# Fitting an antibody to the charged helices of a DUF1090 protein

A helical surface crowded with lysine, arginine, glutamate and aspartate is an awkward thing to bind. Opposite charges sit close together, so a side chain that attracts one neighbour can repel the next, and every polar contact competes with water. That was the problem for this ranked series of antibody Fv variants against a DUF1090 domain-containing protein from Enterobacterales. All structures and binding effects here were predicted by computer, and none was measured in a lab.

Target sequence: MKKIILLTSLLMVLGSAQAAEPATGCSAKRAEVVEQIKYADAHGNSSQKAGLEKALKEIDQHCTNEGLLADRQQRVSEKQAKVAEREADLREAQASGNSKKIAKQQKKLDSANEELKDAQAQLSK

Starting antibody: VH: QVQLVQSGAEVKKPGASVKVSCKASGYNFNFDDIHWVRQAPGQGLEWMGYIDIDRVTAKYNEKFRGKATMTSDTSASTAYMELSSLRSDDTAVYYCARESRFYDHLAYWGQGTTVTVSS VL: DIVMTQSPSTLSASVGDRVTITCKASQDIDDFLAWYQQKPGKAPKLLISDDNKLVSGVPSRFSGSGSGTEFTLTISSLQPDDFATYFCQQYVSLPYTFGQGTKLEIK

Here is the predicted structure of the unmutated complex.
């Protein structure tokens, strides 16, 4: 489970008093890589900078919003399946009447729902 | 089938650098993350960090920040880890690992790359 | 960092024995716990994720259970192929951390 949500950088060009809509899709992905290049350059990490510049080139050549959305939709589908599995596990525990098993399976279901919510949030980013 | 194939063993002098590669096949390389784990001789496993291929973001165990640099080349379906300013205590086997699509954890491992640092 | 403490460090057992290995986390890790088997010179092999989810292809004699901060790996009837070192790992928060390992030896 990846706990670190990459913060979309909202580095606006100076001189705008009104915030633009946050970039989404491939544009957001590109913008984040550009900011990482600036950070690596500022800290003298030439190996990281070179890797990021290659990644930027790959985004420019191959990223499409349709492909990115399809990948994210597949992640949502996987998390939905996990939720369904946890729901079945909870029903089994409830049928057993064992309060410790019920509490455990409820906690697992809650965690799976949080993962699904996070995956759904990625669809718009 | 998912495979991770790592570059061969390396013998280095103190102060040198080494770049370990991890070539992936059998899945969409952009889909999941590549983690790096080390194991010093006779020791346990130590998580070093991962690179999120989709977001192009590396996250490091703070112990290895500045020591390790994790990058990728999506056109080659390859992840890299570079170790800088090598010392004798960097001698270890270095593994790459990919999260399973179904199990959300590290189900697929490379064979390991032995890095030996000696004068 | 979340500290993962395994016990015992070494376990001697005979084929057919029921074996239990314990992993204790220094804080609540929900269900984000994995178990690995490692044989000398080989990469770790994932056995169990989400504290009790058996990975496809892993024999059903392996099982996981636990709650909160204490987790167990059980081998119901030890087989010759099961003599190895076992590691637990939490993956609830960065940095991910492993237990120190439990070596399962033939008695």
């Amino acid at each position: 489970m990846k706990k670190i949500i990459l913060l979309t950088s909202l580095l606006m060009v100076l001189g705008s008093a009104q915030a633009a809509e946050p970039a989404t899709g491939c544009s957001a992905k590109r913008a984040e890589v550009v900011e990482q290049i600036k950070y690596a350059d500022a800290h003298g990490n030439s190996s990281q900078k070179a890797g990021l510049e290659k990644a930027l080139k790959e985004i420019d050549q191959h990223c499409t919003n349709e492909g990115l959305l399809a990948d994210r939709q597949q992640r949502v589908s996987e998390k939905q399946a996990k939720v369904a599995e946890r729901e079945a596990d909870l029903r089994e525990a409830q049928a057993s009447g064992n309060s410790k098993k019920i509490a455990k399976q409820q906690k697992k279901l809650d965690s799976a729902n949080e993962e699904l919510k996070d995956a759904q949030a990625q669809l718009s980013k | 089938q998912v495979q991770l194939v790592q570059s061969g063993a390396e013998v280095k002098k103190p102060g040198a650098s080494v770049k370990v590669s991890c070539k992936a096949s059998g899945y969409n390389f952009n889909f999941d993350d590549i983690h790096w784990v080390r194991q010093a001789p006779g020791q346990g496993l130590e998580w070093m960090g991962y690179i999120d291929i989709d977001r192009v973001t590396a996250k490091y165990n703070e112990k290895f920040r500045g020591k390790a640099t994790m990058t990728s080349d999506t056109s080659a379906s390859t992840a890299y880890m570079e170790l800088s300013s090598l010392r004798s205590d960097d001698t270890a086997v270095y593994y790459c690992a990919r999260e399973s699509r179904f199990y959300d954890h590290l189900a697929y491992w490379g064979q390991g790359t032995t890095v030996t640092v000696s004068s | 960092d979340i500290v993962m403490t395994q016990s015992p460090s070494t376990l001697s057992a005979s084929v057919g024995d029921r074996v239990t290995i314990t992993c204790k986390a220094s804080q609540d890790i929900d269900d984000f716990l994995a178990w690995y088997q490692q044989k000398p010179g080989k990469a770790p092999k994932l056995l169990i994720s989400d504290d009790n989810k058996l990975v496809s292809g892993v024999p059903s004699r392996f099982s996981g259970s636990g709650s909160g901060t204490e987790f167990t790996l059980t081998i119901s009837s030890l087989q010759p192929d099961d003599f190895a070192t076992y590691f637990c790992q939490q993956y609830v928060s960065l940095p991910y951390t492993f237990g120190q390992g439990t070596k399962l030896e033939i008695k």

Numbering runs sequentially along each chain and follows no antibody scheme. Each round was built on and compared with the baseline, meaning the best design up to that point.

## Round 1: heavy-chain position 55

The first swap was heavy-chain arginine 55 to serine, in CDR-H2. The arginine only grazed target Gln36 and Gln122.

Predicted binding was weaker, and the starting design remained the baseline. The variant could not be placed reliably on the target. Serine may have been too small for this spot, though arginine's faint contacts offered little explanation.

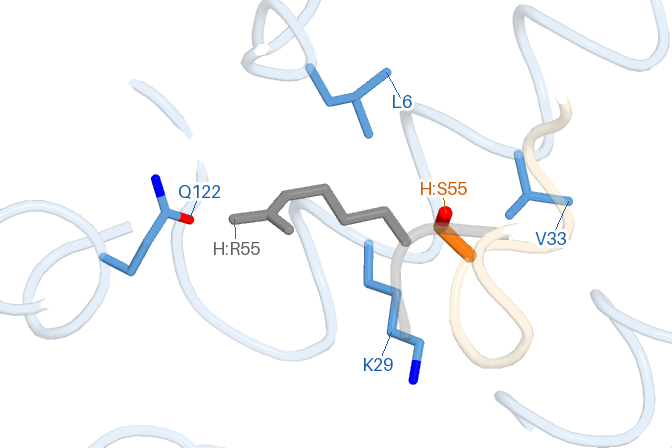
Heavy-chain arginine 55 (gray) to serine (orange), overlaid on the earlier pose, with target Leu6, Lys29, Val33 and Gln122 in blue. These views use one predicted model apiece and draw its polar contacts as dashes; the text goes by what most predictions agree on, which may be fewer bonds.

## Round 2: light-chain position 28

In CDR-L1, light-chain aspartate 28 to tryptophan replaced a small acid with a large aromatic. The aspartate had no consistent partner on the target.

This weakened predicted binding and was dropped. Tryptophan found no lasting contact either, and the antibody adopted a different pose. The added bulk or lost charge may have shifted the docking, but no direct contact explained the result.

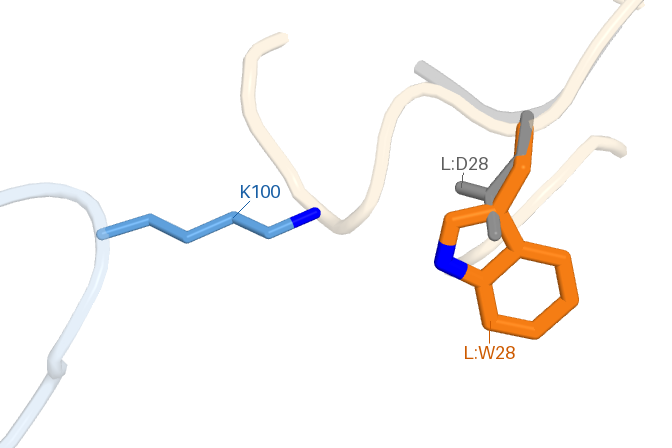
Light-chain aspartate 28 to tryptophan, with the old antibody overlaid on the new pose and target Lys100 shown.

## Round 3: light-chain position 32

Light-chain phenylalanine 32 to glutamate removed a CDR-L1 ring that just brushed target Ser111.

Predicted binding was stronger, so this variant became the baseline. The glutamate made no persistent contact, and heavy-chain Asp54 lost its salt bridge to target Arg72, so the contacts did not account for the gain. Longer-range attraction to the target's lysines was one possibility.

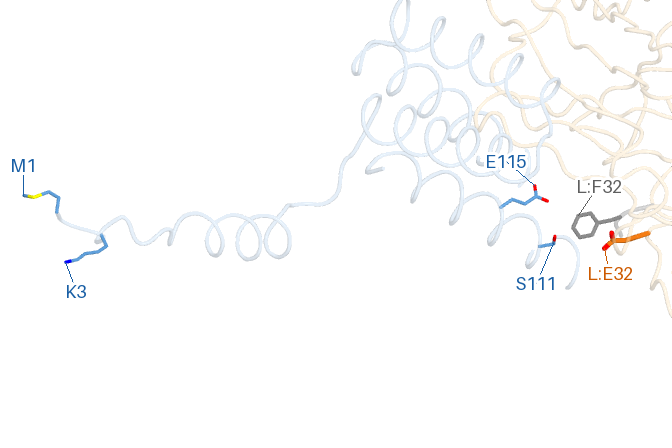
Light-chain phenylalanine 32 to glutamate, with target Met1, Lys3, Ser111 and Glu115.

## Round 4: light-chain position 51

Next came light-chain aspartate 51 to tyrosine, in CDR-L2. In this baseline, the aspartate had only marginal contact with target Lys104.

The variant was predicted to bind more weakly, and aspartate stayed. Tyrosine rested against Lys104, but the salt bridge from light-chain Lys53 to target Glu85 disappeared. A ring can pack along a lysine's hydrocarbon stem, yet here that apparently did not repay the lost electrostatic attraction.

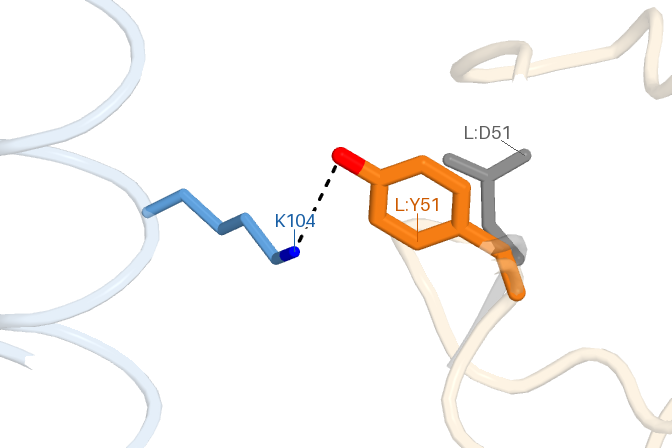
Light-chain aspartate 51 to tyrosine, beside target Lys104.

## Round 5: heavy-chain position 102

Heavy-chain phenylalanine 102 to histidine put a polar ring in CDR-H3, where phenylalanine lightly touched target Glu85.

Predicted binding was essentially unchanged, and the baseline held. Histidine hydrogen-bonded to Glu85, and heavy-chain Asn30 gained a hydrogen bond to target Asp71. Meanwhile, heavy-chain Glu82 lost its hydrogen bond to target Ser47, and light-chain Lys53 lost its salt bridge to target Glu85. The gains and losses plausibly cancelled.

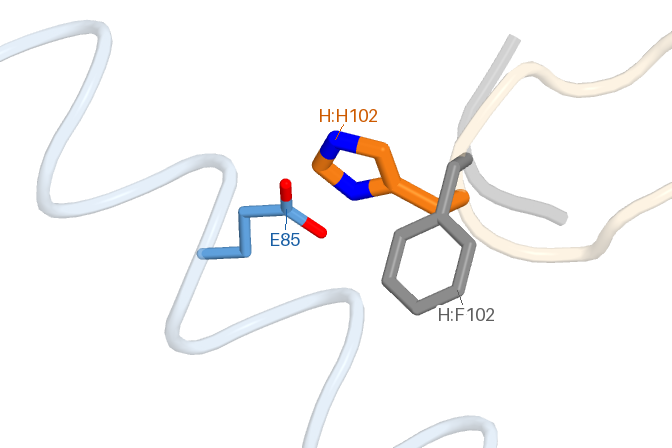
Heavy-chain phenylalanine 102 to histidine, beside target Glu85.

## Round 6: heavy-chain position 31

This swap was heavy-chain phenylalanine 31 to lysine, in CDR-H1. The phenylalanine lay against target Asp71 and Gln74 and made a backbone hydrogen bond with target Arg75.

Predicted binding was far weaker, and the swap was discarded. No trustworthy pose emerged. Although Asp71 offered an opposite charge, target Arg72 and Arg75 were also nearby, so lysine probably met repulsion while giving up nonpolar packing.

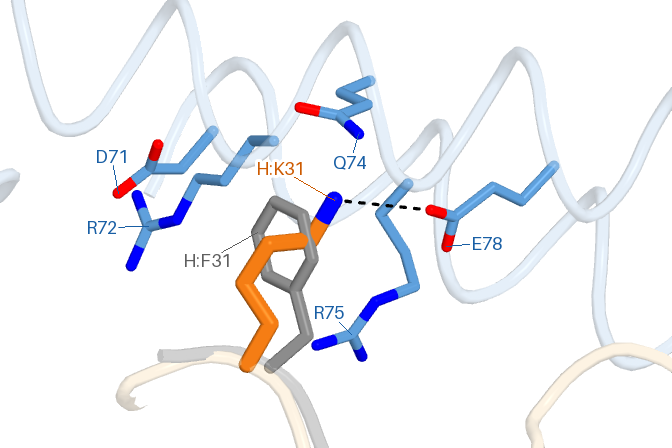
Heavy-chain phenylalanine 31 to lysine, with target Asp71, Arg72, Gln74, Arg75 and Glu78.

## Round 7: heavy-chain positions 28 and 31

Two CDR-H1 swaps came together: heavy-chain asparagine 28 to threonine and phenylalanine 31 to aspartate. Asn28 hydrogen-bonded to target Asp71, while Phe31 contacted target Asp71, Gln74 and Arg75 as before.

The pair made predicted binding much weaker, and neither swap was kept. The pose was too uncertain to read contacts from. The result fitted the idea that position 31 tolerated charge poorly, but removing Asn28 could also have contributed.

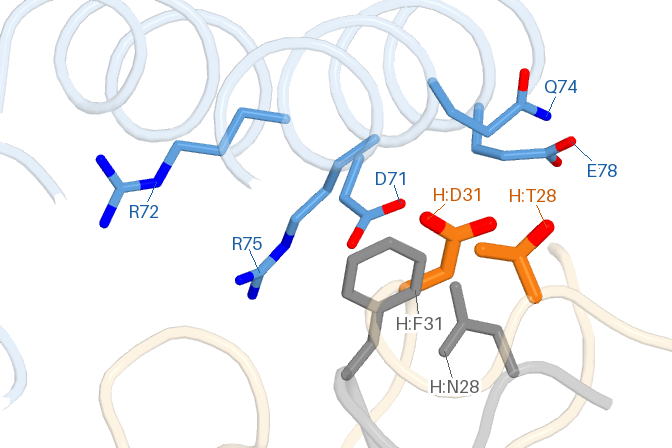
Heavy-chain phenylalanine 31 to aspartate and asparagine 28 to threonine, with target Asp71, Arg72, Gln74, Arg75 and Glu78.

## Round 8: heavy-chain position 31

Heavy-chain phenylalanine 31 to isoleucine exchanged the flat ring lying on target Asp71 and Gln74 for a branched aliphatic side chain.

Predicted binding became far stronger, giving a new baseline. Isoleucine packed against target Asp71, Gln74 and Arg75. Heavy-chain Asn30 gained a hydrogen bond to target Asp71, and heavy-chain Asp54 recovered its salt bridge to target Arg72. Less favorably, heavy-chain Val56 lost its packing against target Ala55, and heavy-chain Asp32 now sat near the like-charged target Glu78.

Isoleucine probably fitted the carbon portions of these polar side chains better than the ring did, without introducing a charge as lysine and aspartate had.

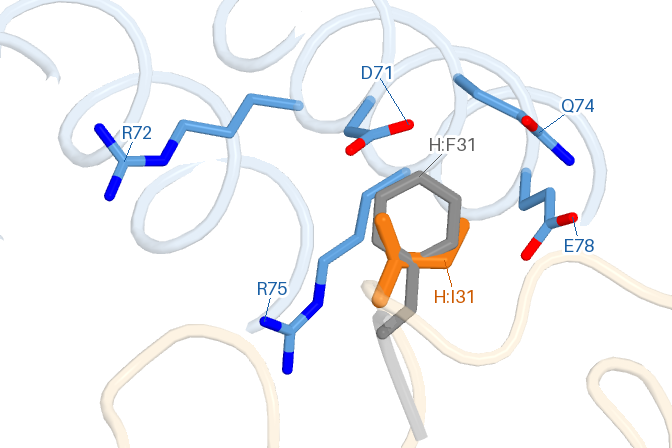
Heavy-chain phenylalanine 31 to isoleucine, with target Asp71, Arg72, Gln74, Arg75 and Glu78.

## Round 9: heavy-chain position 32 and light-chain position 93

Heavy-chain aspartate 32 to tyrosine, in CDR-H1, was paired with light-chain serine 93 to alanine, in CDR-L3. The aspartate lay close to target Glu78, and the serine had no regular target contact.

Together they strengthened predicted binding, and both entered the baseline. Tyrosine hydrogen-bonded to Glu78, while alanine found no stable partner. In the heavy chain, Arg101 gained a salt bridge to target Glu78, Phe102 packed against target Lys82, and Tyr103 hydrogen-bonded to target Arg86. Salt bridges from heavy-chain Asp104 to target Arg86 and from light-chain Asp51 to target Lys104 were lost.

Replacing repulsion between acids with a hydrogen bond was a plausible cause, although this round alone could not separate the swaps.

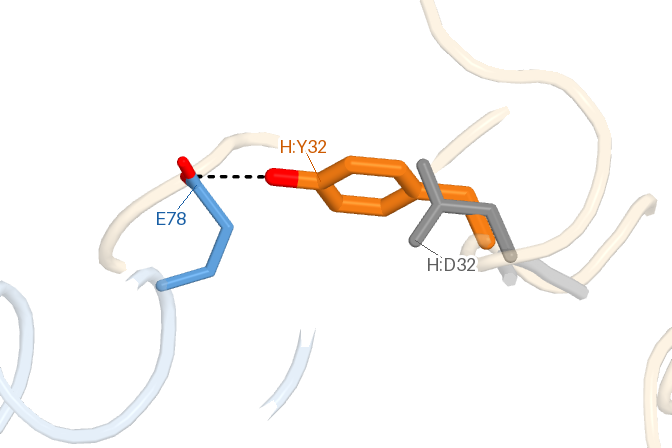
Heavy-chain aspartate 32 to tyrosine, beside target Glu78.

## Round 10: heavy-chain position 32

Heavy-chain tyrosine 32 to aspartate restored the earlier residue while leaving light-chain Ala93 in place. The tyrosine had been hydrogen-bonded to target Glu78.

Predicted binding came out weaker, so tyrosine was retained. Aspartate again sat near Glu78. Heavy-chain Phe102 lost its contacts with target Lys82 and Arg86, and heavy-chain Ser75 lost a hydrogen bond to target Glu58. Heavy-chain Asp104 and light-chain Asp50 gained salt bridges to target Arg86, and Asp50 packed against target Lys108, evidently without compensating.

This isolated tyrosine's advantage over aspartate, most likely because a neutral hydrogen-bond donor suited Glu78 better than another acid.

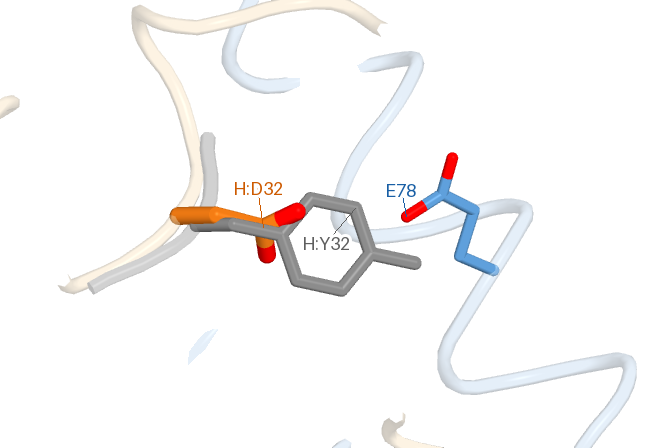
Heavy-chain tyrosine 32 to aspartate, beside target Glu78.

## Round 11: heavy-chain positions 30 and 101

This round combined heavy-chain asparagine 30 to glycine, in CDR-H1, with heavy-chain arginine 101 to leucine, in CDR-H3. Asn30 packed against and hydrogen-bonded to target Asp71. Arg101 lay against target Glu78 in a salt bridge.

The combination gave weaker predicted binding and was set aside. Glycine held no steady contact, and leucine scarcely reached Glu78. Heavy-chain Asp73 also lost its salt bridge to target Lys54, and heavy-chain Tyr103 its hydrogen bond to target Arg86. Both swaps removed a polar partner for a target acid, so either could have been responsible.

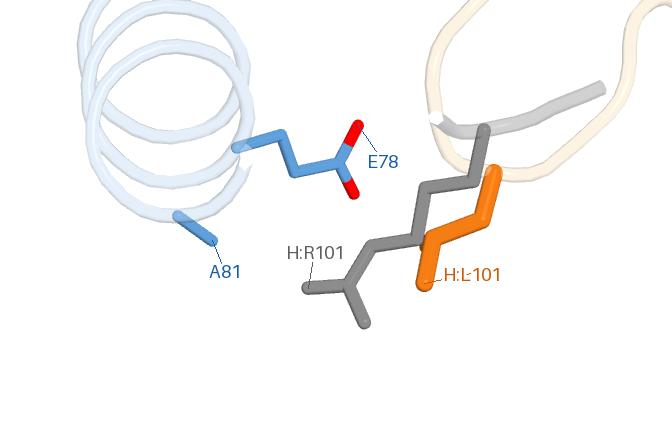
Heavy-chain arginine 101 to leucine, with target Glu78 and Ala81.

## Round 12: heavy-chain position 55

Heavy-chain arginine 55 to leucine returned to CDR-H2. In this baseline, the arginine formed a salt bridge with target Asp118 but also lay near the positive target Arg75.

Predicted binding stayed about level, and arginine remained. Leucine skimmed target Gln36 and Gln122, and heavy-chain Ser75 lost a hydrogen bond to target Glu58. Removing an attraction and a repulsion together may have balanced out. Set beside serine's result, this suggested that size mattered more than charge, although the baselines differed.

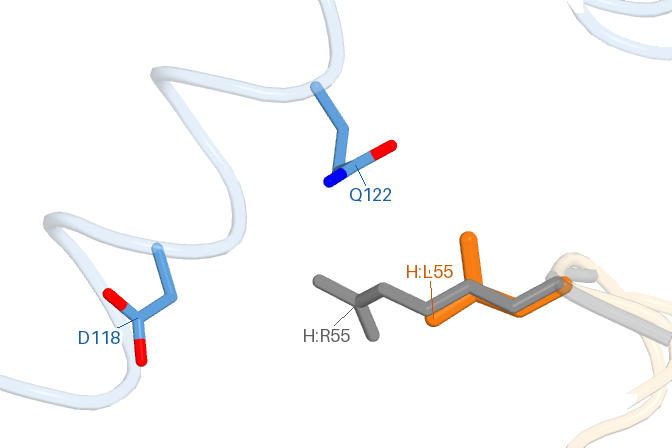
Heavy-chain arginine 55 to leucine, with target Asp118 and Gln122.

## Round 13: light-chain position 50

Light-chain aspartate 50 to glutamate lengthened a CDR-L2 acid that formed a salt bridge with target Lys108.

There was little change in predicted binding, so the baseline stood. Glutamate kept the bridge, while heavy-chain Ser75 lost a hydrogen bond to target Glu58. The flexible lysine could presumably accommodate either length.

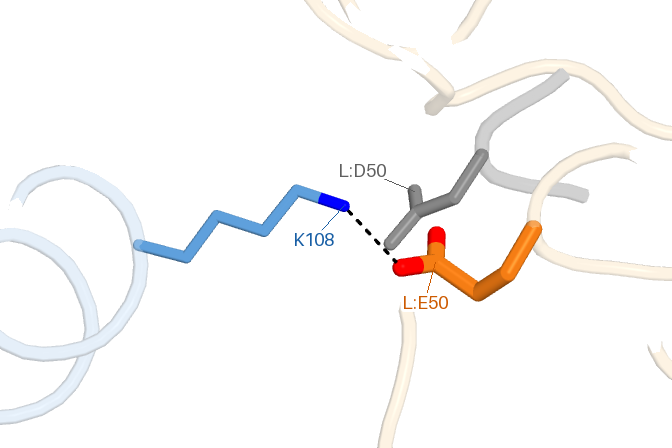
Light-chain aspartate 50 to glutamate, beside target Lys108.

## Round 14: light-chain position 31

Light-chain aspartate 31 to tyrosine replaced a CDR-L1 acid that packed against target Lys104 and formed salt bridges with it and target Lys108.

Predicted binding was about the same, and the swap was not carried forward. Tyrosine kept the packing without the bridges. These charge pairs may have been worth little in competition with water, or the ring's broader surface may have offset their loss.

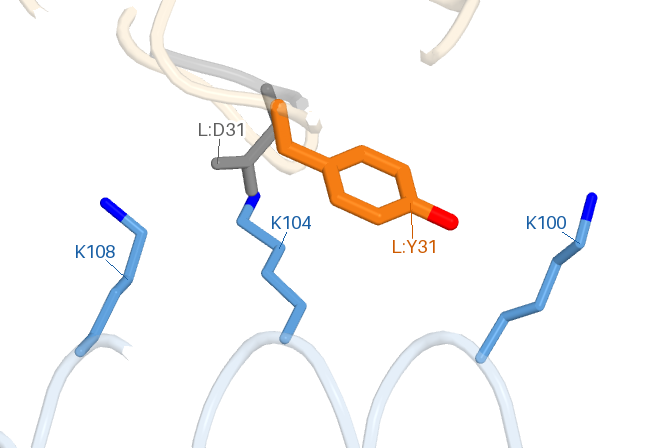
Light-chain aspartate 31 to tyrosine, with target Lys100, Lys104 and Lys108.

## The best design and what the target wants

The round 9 variant ranked highest, with far stronger predicted binding than the start and a confidently modelled interface. It carried heavy-chain Ile31 and Tyr32 with light-chain Glu32 and Ala93.

Final antibody: VH: QVQLVQSGAEVKKPGASVKVSCKASGYNFNIYDIHWVRQAPGQGLEWMGYIDIDRVTAKYNEKFRGKATMTSDTSASTAYMELSSLRSDDTAVYYCARESRFYDHLAYWGQGTTVTVSS VL: DIVMTQSPSTLSASVGDRVTITCKASQDIDDELAWYQQKPGKAPKLLISDDNKLVSGVPSRFSGSGSGTEFTLTISSLQPDDFATYFCQQYVALPYTFGQGTKLEIK

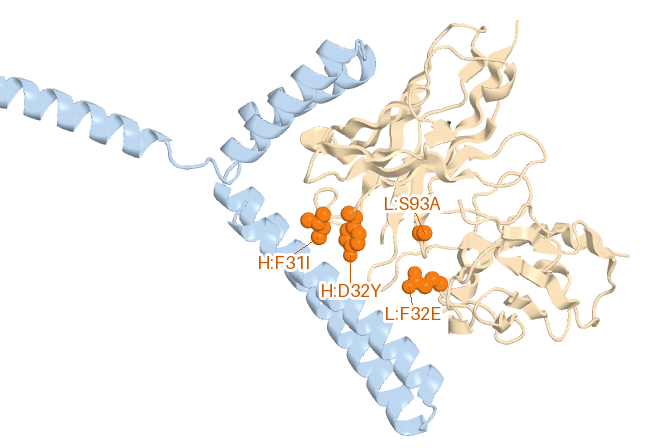
The whole final complex, with the target pale blue, the antibody pale orange and side chains that differ from the start as orange spheres.

The predictions favored close complementarity to the target helix running through Asp71 to Arg86. Heavy-chain position 31 did best with a branched, nonpolar side chain, and position 32 with tyrosine as a hydrogen-bond partner for target Glu78. They also supported keeping heavy-chain Asn28 and Asn30 against target Asp71, and heavy-chain Arg101 against target Glu78, although these were only changed in paired swaps.

Heavy-chain Phe102, Tyr103 and Asp104 continued along that helix. Heavy-chain framework residues, including Thr69, Thr71 and Asp73 to Ser75, met the target between Ser47 and Glu58 but were never varied. Light-chain acids faced target Lys104 and Lys108 with some latitude, since position 50 accepted glutamate and position 31 tyrosine. Light-chain position 32 favored glutamate over phenylalanine for unclear reasons.

The predictions argued against serine at heavy-chain position 55 and against trading the acids at light-chain positions 28 and 51 for large aromatics. Above all, they favored keeping charge off heavy-chain position 31 and avoiding an acid at heavy-chain position 32, next to target Glu78.